# Minibinder variants against riboflavin synthase

The target was riboflavin synthase from Aeropyrum pernix, the enzyme that catalyses the last reaction of riboflavin biosynthesis. Its site was a mostly helical surface, with a strip of hydrophobic side chains bordered by charged ones.

Target sequence: MGKCVGVADTTFARVDMGSVAEEVLRRRLPGYRIVRHTVPGIKDLPGAAKRILSMGCEGVITLGWVGRREADKLSYLAASVGLIMVEVLTGKIVIDVTVHEDEAEAPEELAAIAVDRARKHAENLAALIREGPEALVKHAGMGLRQGYPDAGPIK

Starting minibinder, 94 residues: GITRKDVKEIVKVALAEILEDEPKAARLRIKAFDMFEDLPVPEVLSLVKKGLVTKNKDGSFTLNFTKDQKAIVKDGFMTAYNALKDDPLFKKLD

Computed backbone of the complex, before any changes:
């Protein structure tokens, strides 16, 4: 069986984060087959992730989109718990990426956030697959967000 | 404030209460969830901020969900459960 890595995204998402993730994974994991499943909404992401990992893929990035309504936040809770279950059941890497519509007021800013987050998390997934669980150890305690500079380290 | 231990407990309360009429699904999901250290922290904190979850004085938690909100969460929990329930590890927890 050849090596594979997964991308699970939704038709509900307003930005094509799946294509962004695929581009990163293609570049960073040459020789890997990319398995992409698109599902209707975030509640369906755990099933997609499970199916992808059950094929023998080494990891999966899930790309969820959450609207502004309380109903959307409640669906997100259920999806997040489900993705954690997939991690427990498979012992494999699940990178849960979610963008909330209320993260920005301007559509172009929101799109920029979504693209940036999908790209950075796909980089993290690739690093974890190539180098194993210690791939991000060198950044431990540095106050990074998603492996990138943020609050900085506490000495 | 809300600790990581609180986040874990809130999810377990939600599984038990929302899936009250699906006790096997609730029990297995709670067991599996309790084994893992990754937690839905932003998700739970958002619910607390919106008043949908209250921490009581005795350390317990109350869910302030309407009937429609419970249905949404239940649908999500059951969709994931039905997709995962046949996994051999999940069956071992049974």
């Amino acid at each position: 069986m050849g090596k594979c890595v997964g991308v699970a995204d939704t038709t509900f998402a307003r930005v094509d984060m799946g294509s962004v993730a695929e581009e990163v994974l293609r570049r960073r994991l040459p020789g890997y087959r990319i398995v992409r499943h698109t599902v209707p909404g975030i509640k369906d992401l755990p099933g997609a992730a499970k199916r992808i990992l059950s094929m023998g893929c080494e990891g999966v990035i899930t790309l969820g989109w959450v609207g502004r309504r309380e109903a959307d936040k409640l669906s997100y809770l259920a999806a997040s718990v489900g993705l954690i279950m997939v991690e427990v059941l498979t012992g494999k890497i699940v990178i849960d990426v979610t963008v909330h519509e209320d993260e920005a007021e301007a559509p172009e800013e929101l799109a920029a956030i979504a693209v940036d987050r999908a790209r950075k998390h796909a980089e993290n997934l690739a690093a974890l697959i190539r180098e194993g669980p210690e791939a991000l150890v060198k950044h431990a305690g540095m106050g990074l967000r998603q492996g990138y500079p943020d609050a900085g380290p506490i000495k | 404030g809300i600790t990581r231990k609180d986040v874990k407990e809130i999810v377990k309360v939600a599984l038990a209460e929302i899936l009250e009429d699906e006790p096997k699904a609730a029990r297995l999901r709670i067991k599996a969830f309790d084994m893992f250290e990754d937690l839905p922290v932003p998700e739970v904190l958002s619910l607390v901020k919106k008043g949908l979850v209250t921490k009581n004085k005795d350390g317990s938690f109350t869910l302030n969900f309407t009937k429609d909100q419970k249905a949404i969460v239940k649908d999500g929990f059951m969709t994931a459960y039905n997709a995962l329930k046949d996994d051999p590890l999940f069956k071992k927890l049974d």

All structures and binding effects here were computed, not measured. Each step tested a mutation on the best design so far, called the reference. Mutations always refer to the binder.

## The rim of the site and the helix 4 face

F90V was predicted to make the binder bind worse. In helix 5, F90 had rested against target L89, whereas the variant could not be placed reliably on the target. Valine may have been too short to keep that contact.

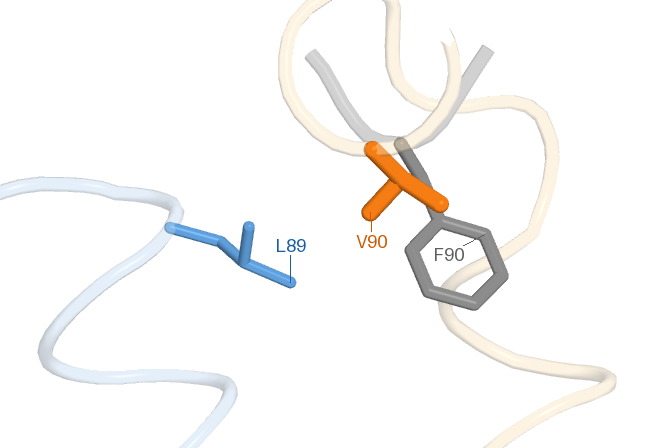
F90V beside target L89, with the old side chain gray, the new one orange and the target residue blue. In every panel, a dashed line is a polar contact in that particular model; only those that persist from model to model count as bonds in the text.

Predicted binding for M35N was weaker than for the reference. Binder M35, in helix 2, had no consistent target contact, and the variant's binding mode was uncertain, so contacts did not explain the loss.

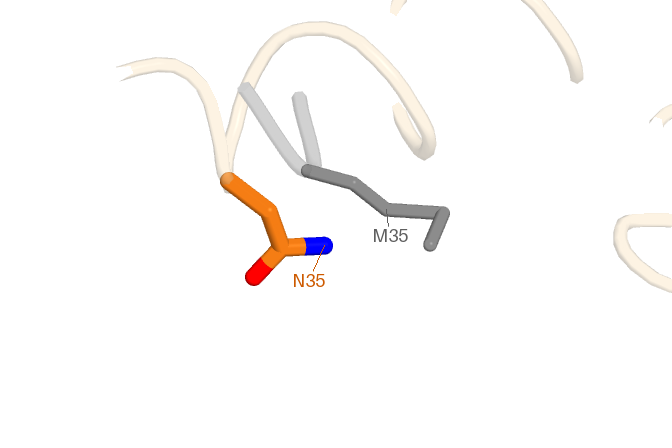
M35N, with no target residue near enough to draw.

D75Y yielded a looser binder in the model. On helix 4, D75 had lain against target K43 and formed a salt bridge with it. Tyrosine cannot supply that charge pairing, which may be why no dependable complex emerged.

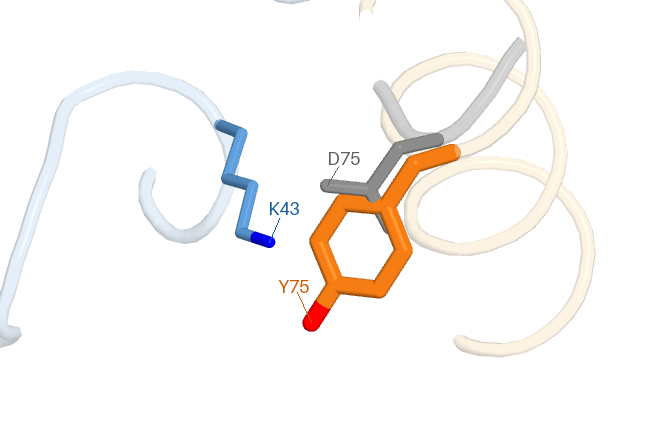
D75Y overlaid on the earlier pose, near target K43.

With F33Y, the predicted interaction was undermined. Binder F33, in helix 2, had touched target I84, while the variant's placement was unresolved. The added hydroxyl was plausibly costly to bury among nonpolar side chains.

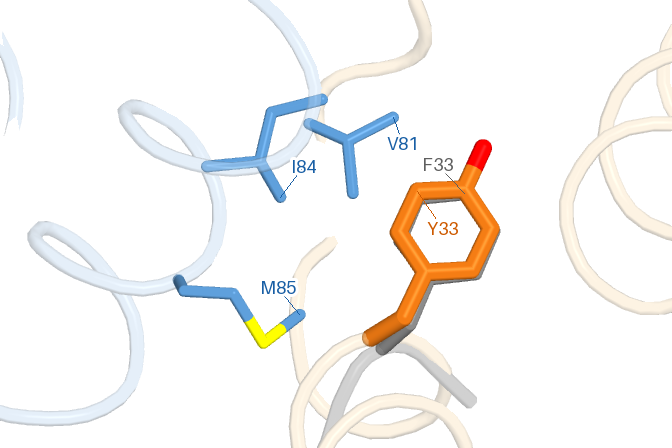
F33Y overlaid on the earlier pose, with target V81, I84 and M85.

Computed against the reference, D87W was negative for binding. This loop aspartate had contacted target K50 and L89, forming a salt bridge with the lysine. The variant found no convincing fit, perhaps because a bulky neutral ring replaced the charge.

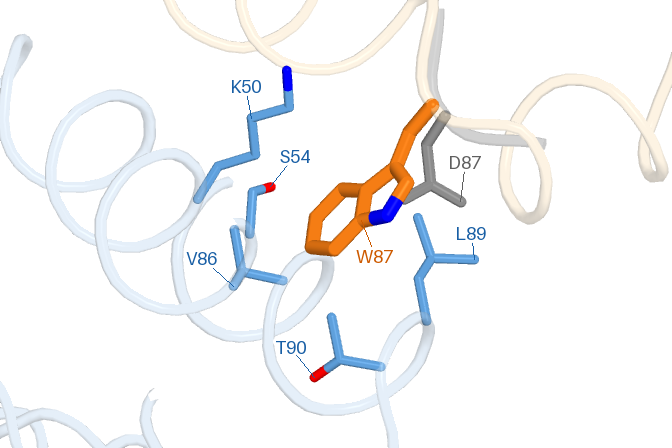
D87W near target K50, V86 and L89.

D38Y decreased the binder's predicted affinity. The loop residue D38 had sat near target E87, a like charge, so removing the acid might have seemed helpful. Yet the variant could not be positioned with confidence, and the contacts offered no reason.

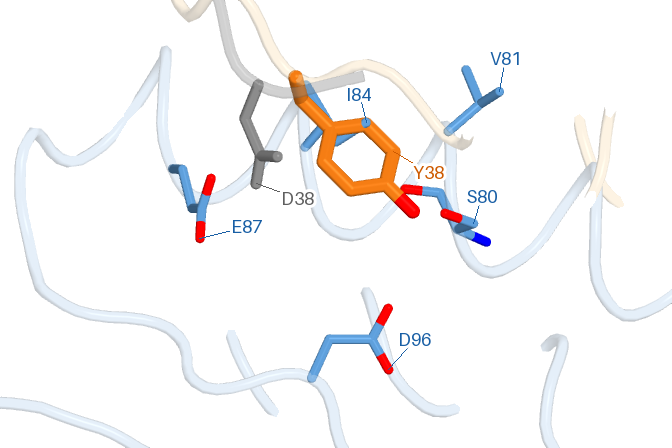
D38Y overlaid on the earlier pose, near target I84, E87 and D96.

D75W made the modelled binding worse and left the complex uncertain. Like tyrosine, tryptophan removed the acid that paired with target K43, suggesting a need for negative charge, a small side chain, or both.

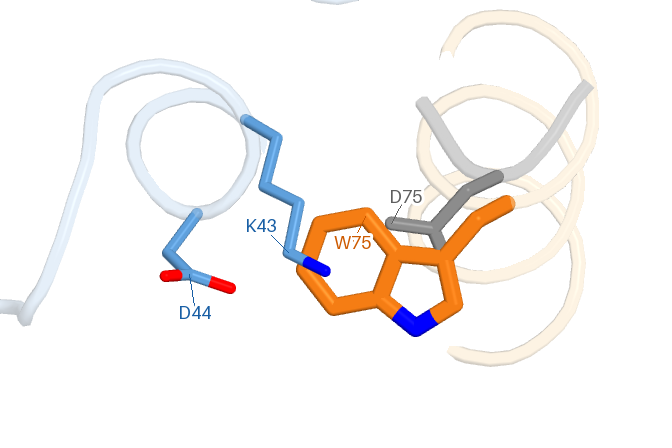
D75W overlaid on the earlier pose, with target K43 and D44.

Computed binding strength for G76V fell below that of the reference. Binder G76, in helix 4, had only grazed target K43 and A78, and the variant had no well-defined placement. Glycine probably let the helix approach more closely than a branched side chain would allow.

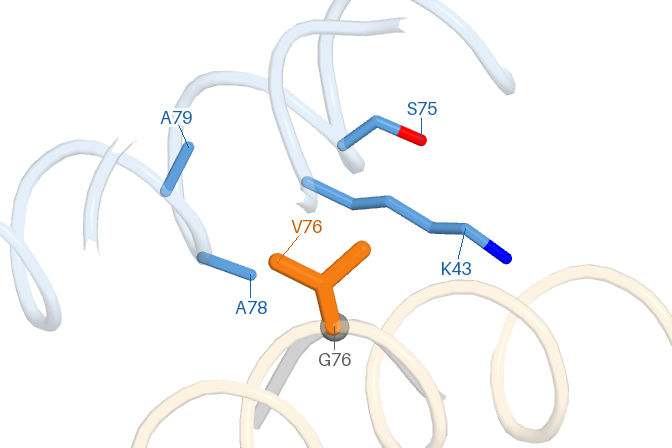
G76V among target K43, S75, A78 and A79.

V73L yielded a tighter predicted binder and replaced the starting design as the reference. On helix 4, valine had reached only target L74, while the longer leucine reached L77 too, probably covering the hydrophobic strip more fully. Binder P40 also met target L77. Binder E43 lost its hydrogen bond to target S80 but no longer sat near the like charge of target D96.

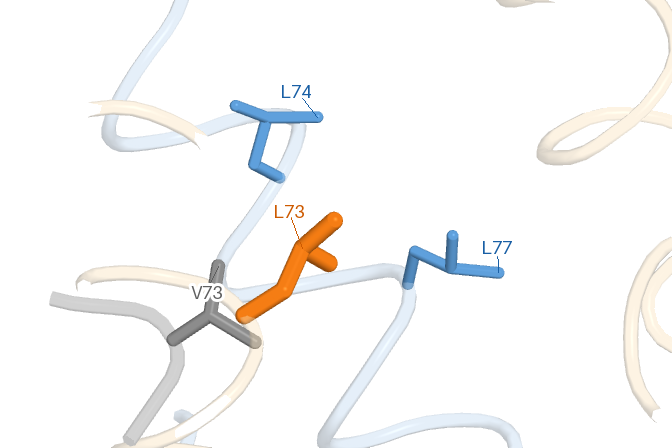
V73L with target L74 and L77.

## Helix 5 and the loop before it

With L89E, the predicted interaction was greatly reinforced, and the mutation was carried forward. The binder's leucine had leaned on target V88 and L89, whereas glutamate only brushed target L89. Elsewhere, binder K50 gained a salt bridge with target E70. Binder D87 lost its bridge to target K50, and binder E43 and Q69 lost hydrogen bonds to target Y76 and E70, respectively. The benefit may therefore have come from a shift in how the binder sat, since local packing did not account for it.

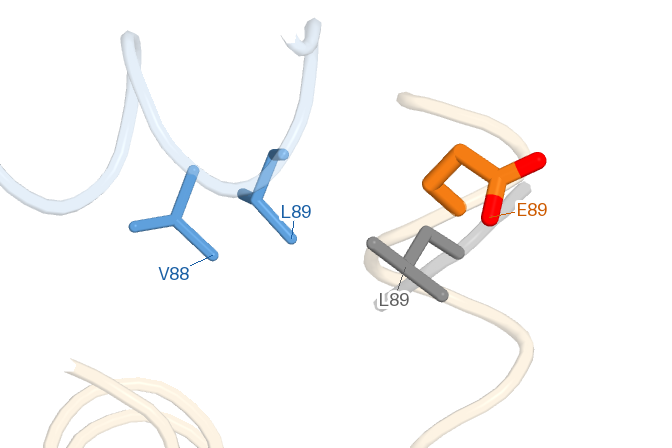
L89E with target V88 and L89.

Against this new reference, D87A was computed to be negative for binding. Aspartate had still lain against target K50, which alanine scarcely reached, and binder L84 lost contact with target L89. An acid near that lysine apparently mattered even without a formed salt bridge.

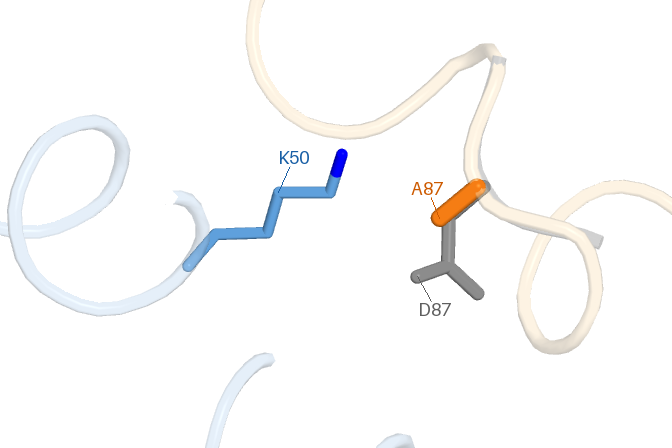
D87A beside target K50.

## Along the hydrophobic strip and its borders

L39M left predicted affinity about the same and was not kept. Both side chains at this loop position only skimmed target I84, consistent with a minor role. The salt bridge between binder D87 and target K50 returned without evident benefit.

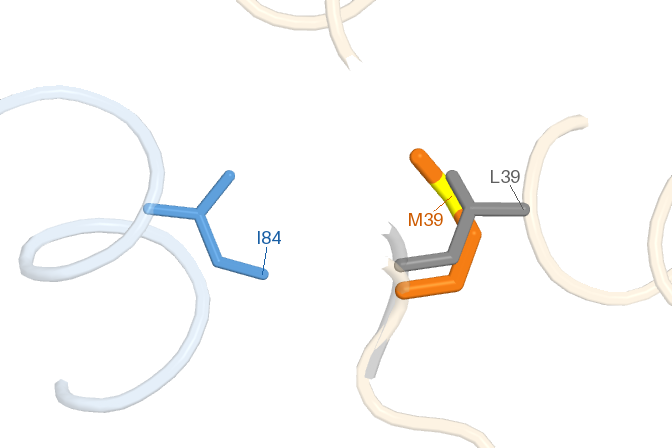
L39M beside target I84.

L73P was predicted to make binding far worse. Proline still touched target L74, but binder Q69 lost that residue and binder K50 lost its bridge to target E70, despite new contacts elsewhere. Proline lacks a backbone amide hydrogen and probably distorted helix 4.

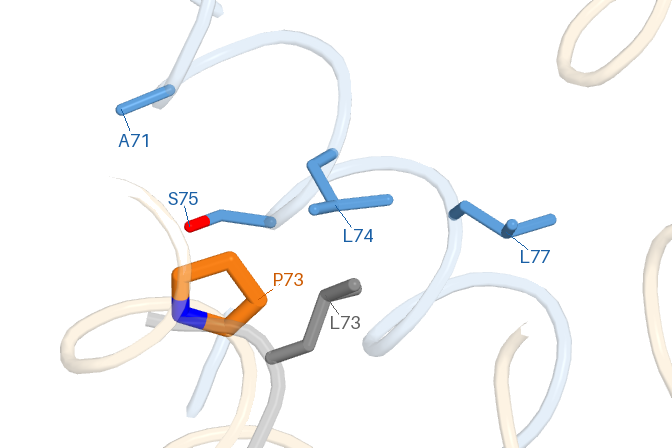
L73P with target A71, L74, S75 and L77.

Modelled binding for P40V was far weaker than for the reference. The loop proline had rested on target L77, while valine held no stable contact. Binder E43 also left target Y76, although binder L39 gained target I84. The rigid ring may have shaped the loop leading into helix 3.

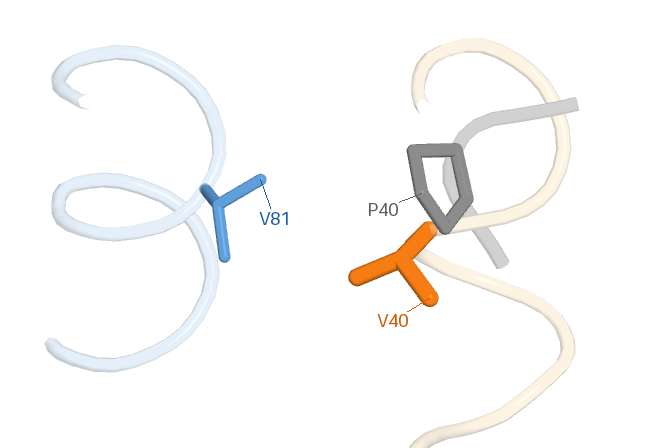
P40V near target V81, with the old binder overlaid on the new pose.

Q69I yielded a much looser binder in the prediction. Both residues at this helix 4 position contacted target L74, and binder D38 gained target I84, so the contacts left the drop unexplained. A polar side chain may better suit the neighbourhood of target E70.

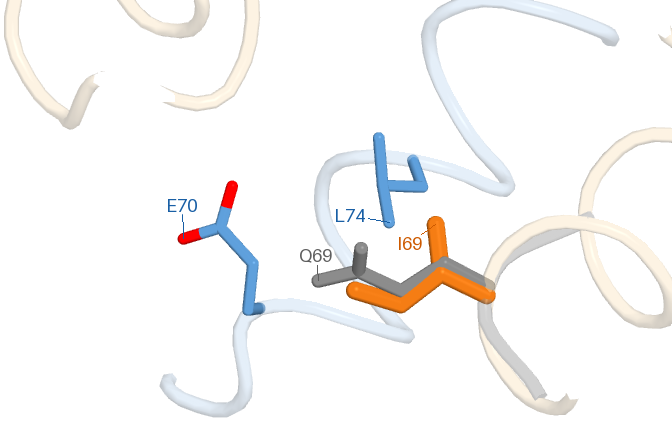
Q69I with target E70 and L74.

With D87N, the computed interaction was severely undermined. Asparagine hardly reached target K50, where aspartate had made contact, and the bridge from binder K50 to target E70 disappeared. Because the amide is close to aspartate in size, this pointed to charge as the feature that tryptophan and alanine had also lacked.

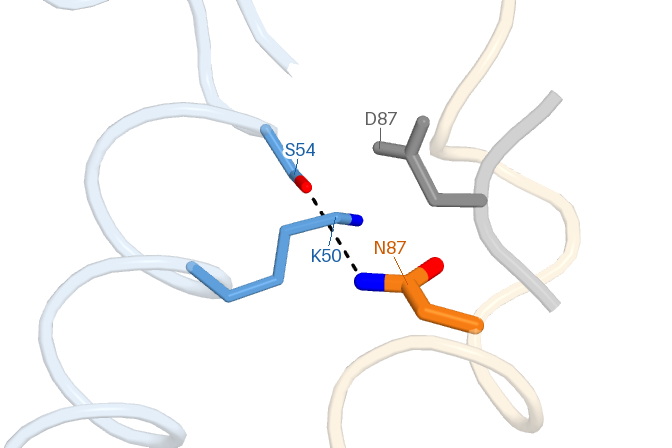
D87N near target K50 and S54, with the old binder overlaid on the new pose.

Computed against the reference, F36A was strongly positive for binding and was carried forward. The loop phenylalanine had pressed against target I84 and V88, which alanine touched only lightly, and binder D87 regained its bridge to target K50. That bridge had also returned with L39M, to no advantage, so it was unlikely to be the whole cause. The large ring may have hindered the seating of its neighbours.

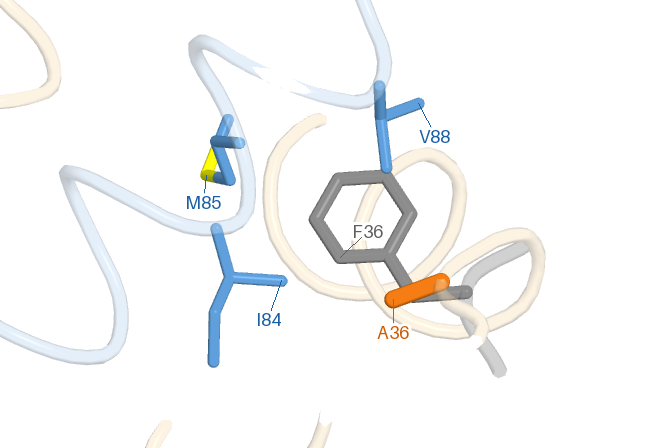
F36A with target I84, M85 and V88.

R29K did not appreciably alter predicted affinity, and the reference stayed unchanged. Either side chain on helix 2 lay against target M85, presumably through the aliphatic stem that both possess.

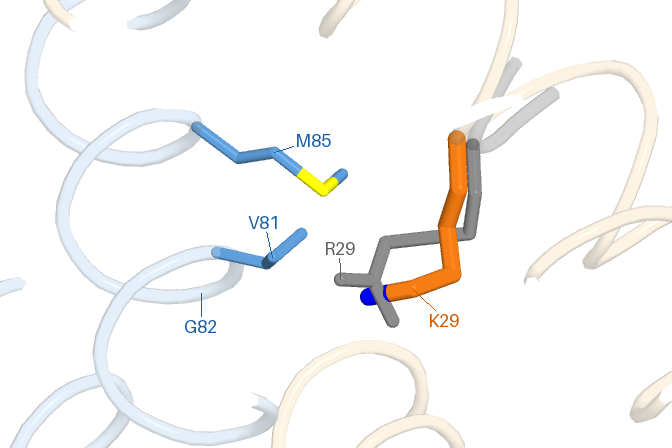
R29K with target V81, G82 and M85.

## The whole interface

The best design combined V73L, L89E and F36A and was predicted to bind far better than the start.

Final sequence: GITRKDVKEIVKVALAEILEDEPKAARLRIKAFDMAEDLPVPEVLSLVKKGLVTKNKDGSFTLNFTKDQKAILKDGFMTAYNALKDDPEFKKLD

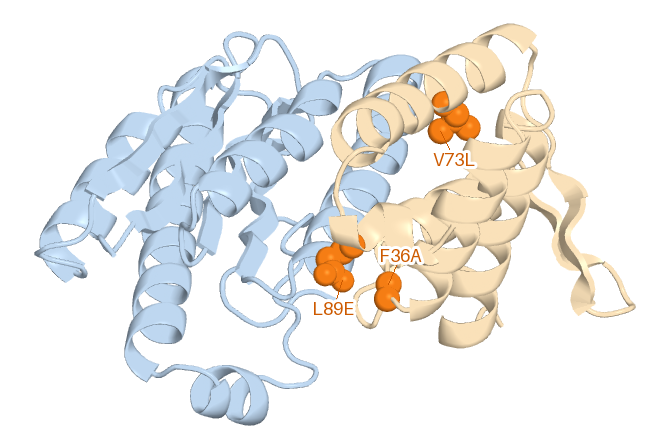
The final complex, with the target pale blue, the binder pale orange and the side chains changed by V73L, L89E and F36A as orange spheres.

The predictions favored hydrophobic cover along the target's strip. Binder helix 4 supplied much of it, with I72 and L73 around target L74, F77 on target A78 and V81, and L84 on target M85, V86 and L89. Binder F33, P40 and F90 extended that cover. At the borders, the favored design paired opposite charges: binder D75 with target K43, binder D87 with target K50, and binder K50 with target E70.

Among the binder residues compared, the models preferred leucine at 73, small residues at 36 and 76, acids at 75, 87 and 89, and phenylalanine at 33 and 90. They also favored retaining M35, D38, P40 and Q69, while positions 29 and 39 tolerated conservative swaps. By these predictions, the changes to avoid were removing the acids facing the target's lysines, putting proline into helix 4, and adding hydrophobic bulk at 36, 76 or 89.